Interviewer: How does an antibody grip a surface that mixes histidines and greasy side chains with an exposed arginine? The target is an MmcQ/YjbR family DNA-binding protein from Betaproteobacteria.

Target: MLSRSAARKILLALPDTSEGAHMGHPDFRVGNRIFASLAPGKKPVAVVKLSAANQTALLTMDPDAYSLNGWSRMGWTNVHLDKTTPTRFRTLAQESWSAVASAPRRA

Starting antibody Fv: VH: QVQLVQSGAEVKKPGASVKVSCKASGYTSTFSRDQWVRQAPGQGLEWMGEIGDEGETLEYTENFKDRVTMTRDTSTSTVYMELSSLRSEDTAVYYCARNDLDYGKLKGAEVWGQGTLVTVSS VL: DIQMTQSPSSLSASVGDRVTITCGASENIFTALNWYQQKPGKAPKLLIYGADDLADGVPSRFSGSGSGTDFTLTISSLQPEDFATYYCQNDYLSPLTFGQGTKVEIK

Predicted structure:
Amino acid sequence: MLSRSAARKILLALPDTSEGAHMGHPDFRVGNRIFASLAPGKKPVAVVKLSAANQTALLTMDPDAYSLNGWSRMGWTNVHLDKTTPTRFRTLAQESWSAVASAPRRA
Amino acid sequence: QVQLVQSGAEVKKPGASVKVSCKASGYTSTFSRDQWVRQAPGQGLEWMGEIGDEGETLEYTENFKDRVTMTRDTSTSTVYMELSSLRSEDTAVYYCARNDLDYGKLKGAEVWGQGTLVTVSS
Amino acid sequence: DIQMTQSPSSLSASVGDRVTITCGASENIFTALNWYQQKPGKAPKLLIYGADDLADGVPSRFSGSGSGTDFTLTISSLQPEDFATYYCQNDYLSPLTFGQGTKVEIK
């Protein structure tokens, strides 16, 4: 089980990470590009960008901990923080950070 | 309440283009996804493509990708679908449909336009 | 492309009957499945999203179930206003394909 506060600490620990806001909710950026956010609502949910393969695998393997949203066709995936561990979330946060930090700028 | 109001019926000749507009009125969320769906007479629903508010989602069905362009004008809250090189089999009612994006849920299209009949005849 | 197959193509039923319509996906779409109702000359109307969530203003006699590849729409007690064609839609991956439709006729 992971709180929003604990998830925030994990995200801010990544290199060159800054906190901002997107649609009135906390977002986390590397090179001013969003790689994670904390979703609104009663339950603690983080949103991270995953590869299509990892997203599909996680949804298949643990449908209680992962879910789709309106941006999921772009890799954005809900992580239900009350259904994960700090170690698992850190790995996902690192994947999202790496994907966004290394991506070339596109029009 | 949100409404989607589409442009009026059109009659076109083969080889022409048509541009259908879909204007949102009323309060909307900051982000949405708009879909275009057509229905030929007596037929089912055929998904044509979608466009998102941020421009990050723009997808077309393979059958249409070389002939369709979807655009959004945020200043007028209007989405456009342009279909070129029209054929008689493009005769259909064209619908726009919208769903608001939600962080926690993948939602369907809660609001639909009234439909635009496009007739292609020689 | 994900193919959506509805069964039956049409049915006739009496007021008060329990009606069941099925929708099969050619590959796993998790719970990303919408149901729509369309009456002659009208735009489609969303009934169910996320396989089992009832859209606002939809009567409780409508329900949805299923996950993965097999989905069901149920009308617990058919009413005269339920004479319509029903469509399922994949909402997992583009193209967001529809099933071919199920026409429900009142006897």

Designer: It has to cover the nonpolar patches while finding partners for the charge. Every structure and effect here comes from computed models, not measurement. Numbering is sequential along each chain; H: and L: mark the antibody's heavy and light chains, and unprefixed residues are the target's.

Interviewer: L:Phe30 lies against Leu59 and Thr60, while L:Asp91 forms a salt bridge with Arg73 and L:Leu96 flanks it. What is predicted for L: phenylalanine 30 to methionine, aspartate 91 to glutamate and leucine 96 to isoleucine together?

Designer: Decline. No reliable pose emerges. These conservative substitutions may disturb the fit around Arg73 or Leu59, but none can be singled out. The starting design stays.

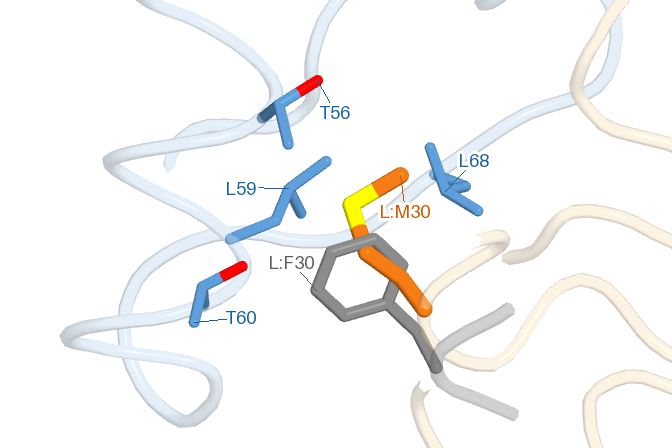
L: phenylalanine 30 to methionine near Leu59 and Thr60, with the old side chain gray, the new one orange and target residues blue. In every panel, a dashed line is a polar contact in that particular model; the description keeps to bonds found in a majority of the models.

Interviewer: L:Leu93 only grazes Arg73. Does L: leucine 93 to arginine weaken or strengthen the association?

Designer: It is predicted to do neither, and is set aside. The arginine brushes Ala52, Gln55, Thr56, Ser72 and Arg73, apparently too loosely to matter.

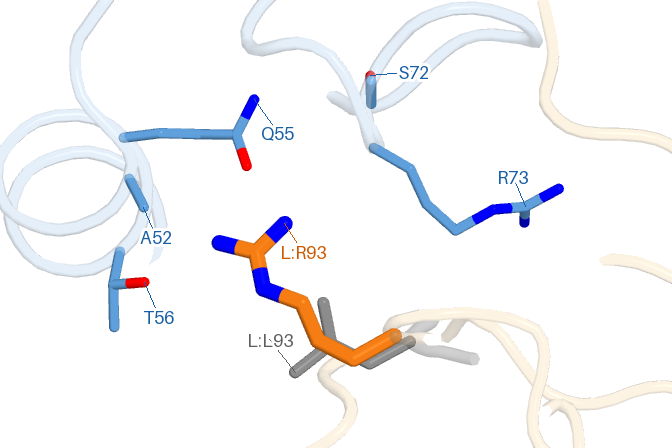
L: leucine 93 to arginine beside Ala52, Gln55, Thr56 and Arg73.

Interviewer: L:Tyr92 hydrogen-bonds to Thr56 and rests on Leu68. Does L: tyrosine 92 to aspartate lose or gain affinity?

Designer: It loses a great deal of predicted affinity, with no trustworthy pose. A short, charged side chain is probably a poor cover for Leu68.

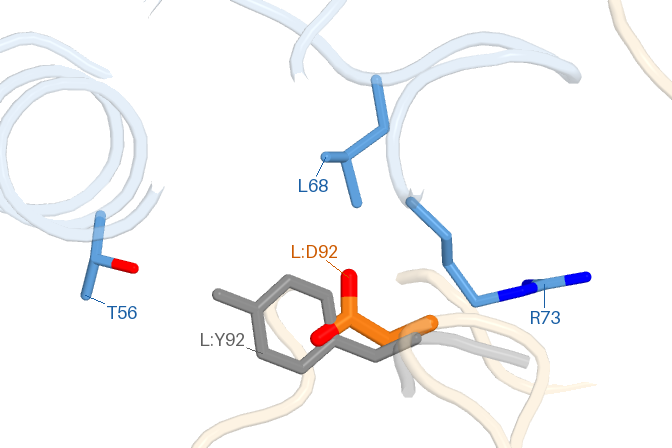
L: tyrosine 92 to aspartate, overlaid on the earlier pose near Thr56 and Leu68.

Interviewer: H:Phe31 contacts His22, Met23 and Trp71; H:Leu106 contacts Leu68 and Asn69. How does H: phenylalanine 31 to histidine with leucine 106 to threonine change binding?

Designer: It leaves modelled binding as is, so neither is kept. Histidine retains only Met23, and threonine only Asn69. A new backbone bond from H:Asp102 to Gly70 may help compensate.

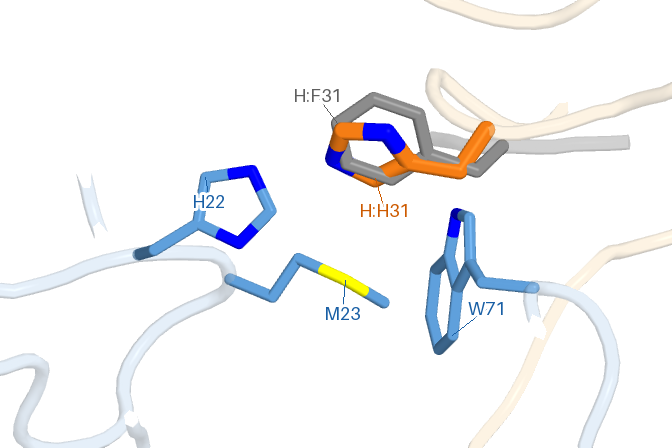
H: phenylalanine 31 to histidine beside His22, Met23 and Trp71.

Interviewer: H:Gly104 hardly reaches Leu68 and Asn78, and L:Leu93 still skims Arg73. What would you anticipate from H: glycine 104 to phenylalanine with L: leucine 93 to arginine?

Designer: A predicted improvement, and both carry forward. The ring settles among His25, Leu38, Ala39, Pro40 and Val47, and its backbone bonds to Asn78. L:Arg93 makes little contact, and L:Asp91 loses its salt bridge. Since the arginine alone was neutral, the likely source is phenylalanine filling a largely nonpolar pocket.

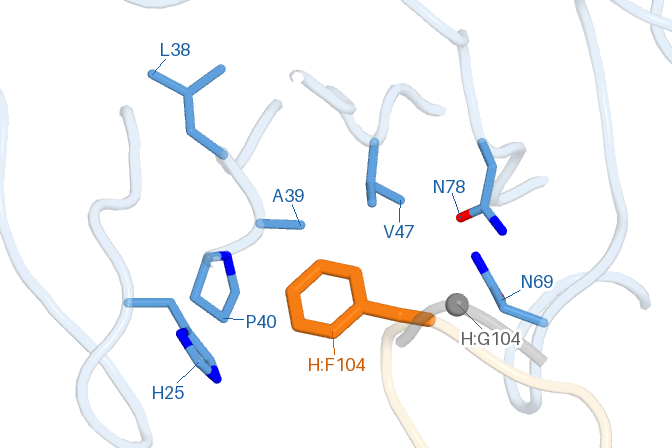
H: glycine 104 to phenylalanine among His25, Ala39, Pro40 and Val47.

Interviewer: H:Glu54 has no steady contact, H:Asp102 bonds to Gly70 through its backbone, and L:Leu96 leans on Arg73. Would H: glutamate 54 to lysine, H: aspartate 102 to serine and L: leucine 96 to alanine together bind any differently?

Designer: Yes, more strongly in the prediction, and all three are kept. Neither heavy-chain newcomer holds a steady contact, and the alanine scarcely meets Arg73. L:Asp91 regains its salt bridge, but several backbone bonds disappear, so the contacts do not clearly explain the gain.

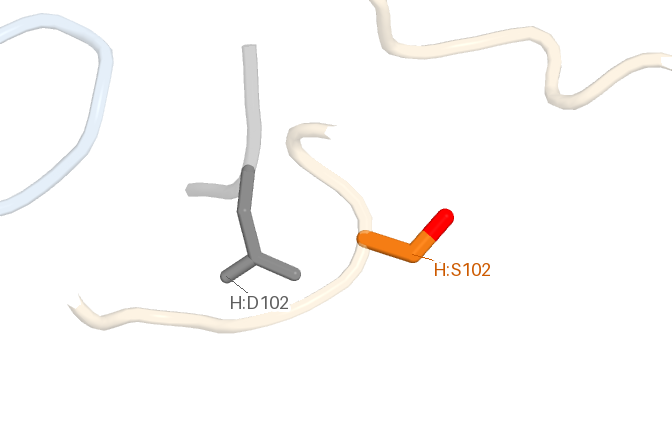
H: aspartate 102 to serine, with no target residue near enough to draw.

Interviewer: H:Phe104 occupies its pocket, and L:Arg93 now hydrogen-bonds to Gln55, Thr56 and the Ala52 backbone. What is the forecast for H: phenylalanine 104 to tyrosine with L: arginine 93 to leucine?

Designer: Decline. Tyrosine keeps Pro40 and the Asn78 bond but loses His25, Ala39 and Val47, while leucine cannot make arginine's hydrogen bonds. Either loss could be responsible.

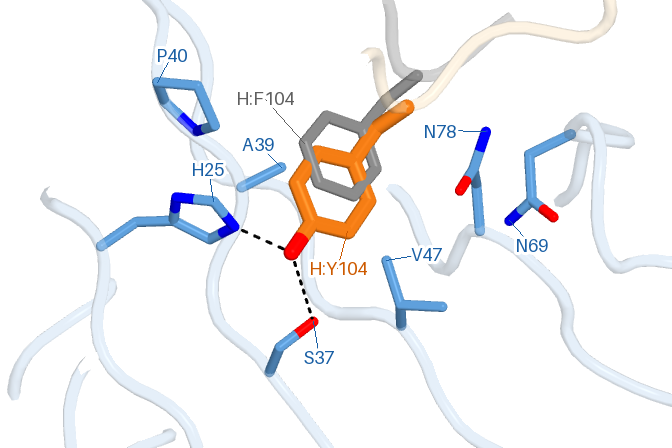
H: phenylalanine 104 to tyrosine near His25, Pro40, Val47 and Asn78.

Interviewer: H:Glu50 forms a salt bridge with Arg73. Does H: glutamate 50 to alanine weaken or strengthen the association?

Designer: It weakens it sharply in the model, leaving no dependable pose. The carboxylate probably both holds Arg73 and offsets repulsion from nearby H:Arg33.

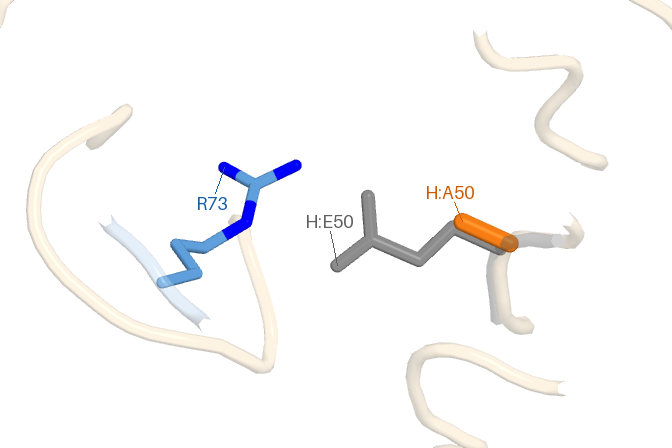
H: glutamate 50 to alanine, overlaid on the earlier pose beside Arg73.

Interviewer: H:Lys105 lightly touches Leu68, Asn69 and Gly70, next to H:Phe104 in its pocket. Does H: phenylalanine 104 to tyrosine with lysine 105 to arginine lose or gain affinity?

Designer: It loses predicted affinity. Arginine stays peripheral. Tyrosine bonds to the Pro40 backbone but again gives up His25 and Val47, suggesting that its hydroxyl prevents the same seating.

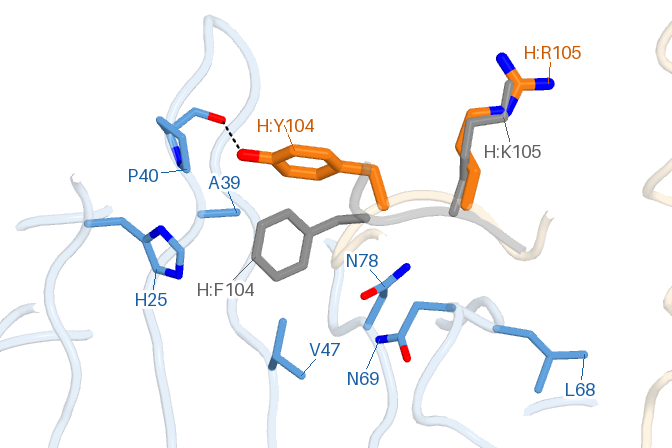
H: phenylalanine 104 to tyrosine and lysine 105 to arginine near Pro40, Val47 and Asn69.

Interviewer: L:Phe30 now covers Thr56, Leu59 and Thr60; L:Tyr92 still meets Thr56 and Leu68. Briefly, what does L: phenylalanine 30 to tyrosine with tyrosine 92 to isoleucine do?

Designer: It erodes predicted binding. Both positions keep their other packing but let go of Thr56, and L:Arg93 loses its hydrogen bonds. The pair seems to loosen the hold on that helix.

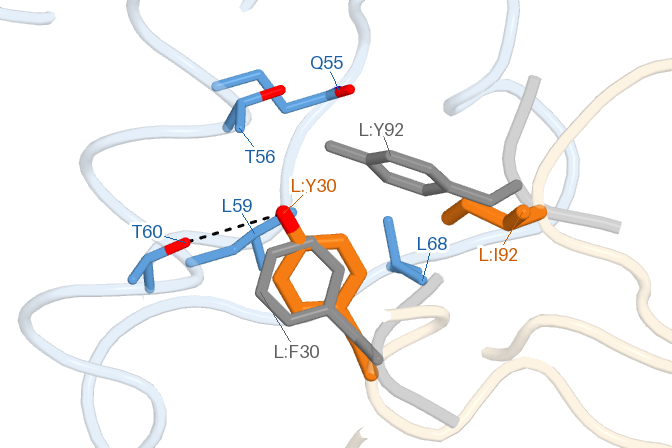
L: phenylalanine 30 to tyrosine and tyrosine 92 to isoleucine near Thr56, Leu59 and Leu68.

Interviewer: With L:Phe30 on that same helix, what would you expect from L: phenylalanine 30 to asparagine alone?

Designer: A decline in modelled binding. Asparagine touches Leu59 and bonds to its backbone, but leaves Thr56 and Thr60. That bond probably cannot replace a ring's broad coverage.

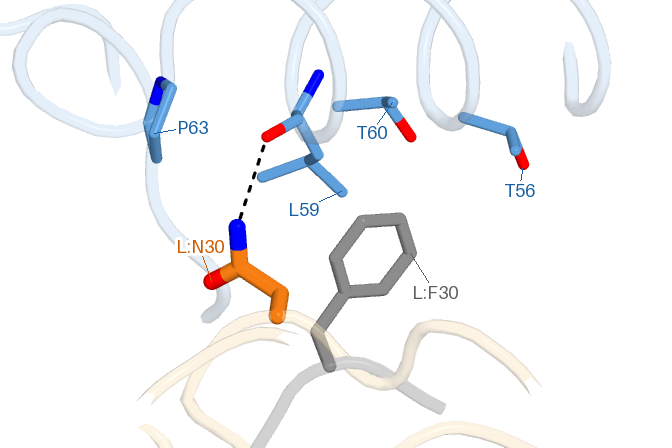
L: phenylalanine 30 to asparagine beside Thr56, Leu59 and Thr60.

Interviewer: H:Lys105 sits loosely by Leu68, Asn69 and Gly70. Would H: lysine 105 to arginine alone bind any differently from the best design so far?

Designer: No, essentially no differently by prediction, so lysine stays. The mutant gains a backbone bond to Gly70, which needs no particular side chain. This points to H:Tyr104 as the liability in the earlier pair.

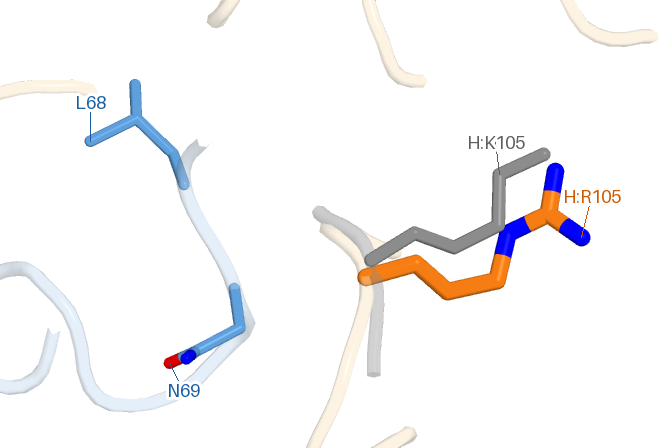
H: lysine 105 to arginine near Leu68 and Asn69.

Interviewer: L:Tyr92 offers Thr56 a hydroxyl and Leu68 a ring. What is your prediction for L: tyrosine 92 to phenylalanine?

Designer: Improvement, and it is kept. The Thr56 bond goes, the Leu68 packing remains, and H:Tyr103 gains contacts with Met23 and Asn69. Taken with the aspartate and isoleucine mutants, this suggests the ring is what matters; the hydroxyl may not repay the cost of shedding water.

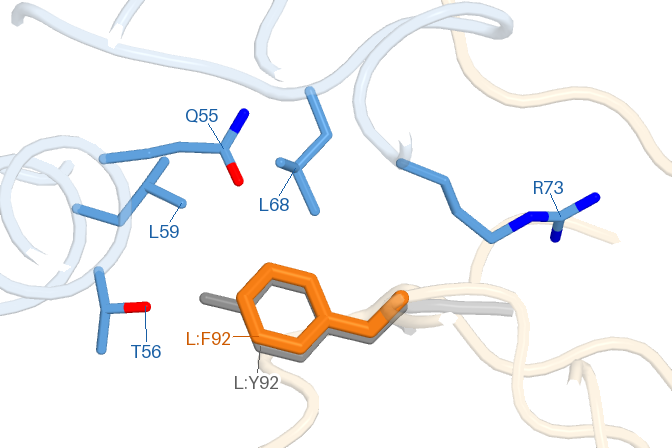
L: tyrosine 92 to phenylalanine beside Thr56 and Leu68.

Interviewer: L:Arg93 is bonded to Ala52, Gln55 and Thr56. Does L: arginine 93 to tyrosine weaken or strengthen the association?

Designer: It weakens it greatly in the prediction. Tyrosine merely skims Thr56 and Arg73, and the hydrogen bonds vanish. Arginine was no better than leucine at first, so its value probably depends on the pose reached since; a rigid ring may also fit badly.

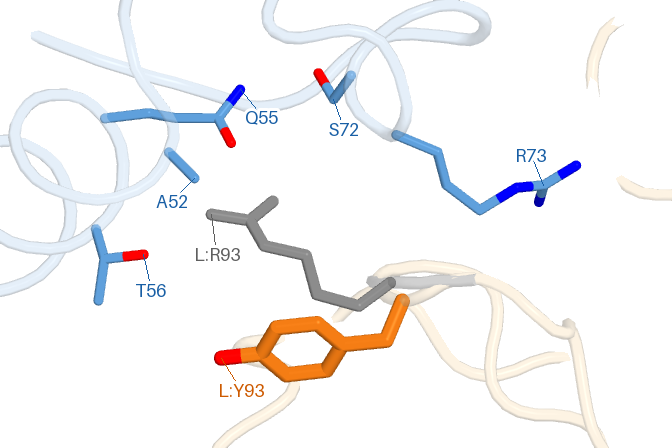
L: arginine 93 to tyrosine near Ala52, Gln55 and Thr56.

Interviewer: L:Thr31 has no stable contact, and L:Ser94 just brushes Arg73. Does L: threonine 31 to asparagine with serine 94 to asparagine lose or gain affinity?

Designer: It gains predicted affinity, and both are kept. L:Asn94 packs against Arg73 and hydrogen-bonds to it, while L:Asn31 only grazes Leu68. Another partner for Arg73 is a plausible reason, though neither substitution is isolated.

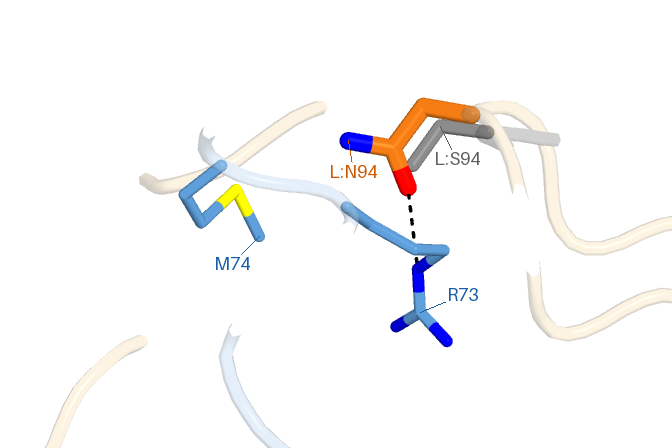
L: serine 94 to asparagine beside Arg73 and Met74.

Interviewer: Which design is best overall?

Designer: That last mutant, predicted to bind far better than the start, with a confidently modelled interface. It carries H:Lys54, H:Ser102, H:Phe104, L:Asn31, L:Phe92, L:Arg93, L:Asn94 and L:Ala96.

Final design: VH: QVQLVQSGAEVKKPGASVKVSCKASGYTSTFSRDQWVRQAPGQGLEWMGEIGDKGETLEYTENFKDRVTMTRDTSTSTVYMELSSLRSEDTAVYYCARNDLSYFKLKGAEVWGQGTLVTVSS VL: DIQMTQSPSSLSASVGDRVTITCGASENIFNALNWYQQKPGKAPKLLIYGADDLADGVPSRFSGSGSGTDFTLTISSLQPEDFATYYCQNDFRNPATFGQGTKVEIK

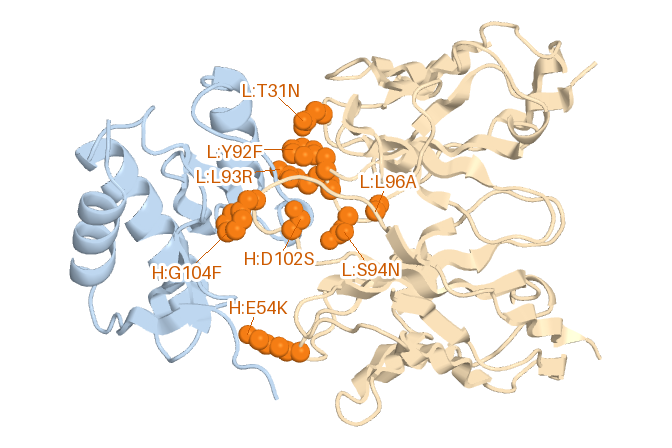
The final complex, target pale blue and binder pale orange, with side chains that differ from the start as orange spheres.

Interviewer: So what does this target want from a binder?

Designer: The predictions favor surrounding Arg73 with acidic and polar partners: H:Glu50, whose removal is very costly, along with L:Asp91 and L:Asn94. They favor phenylalanine at H:104 for the pocket by His25 and Val47, at L:92 over Leu68, and at L:30 against Thr56 and Leu59. In this setting, L:93 suits arginine, long and flexible enough to bond with Ala52, Gln55 and Thr56. H:31, H:105 and H:106 look more forgiving.

They argue against small polar or charged replacements for the light-chain rings, and against tyrosine at L:93. Nor do they reward a hydroxyl at L:92 or H:104, even when it makes a hydrogen bond: on those patches, a plain nonpolar ring is preferred.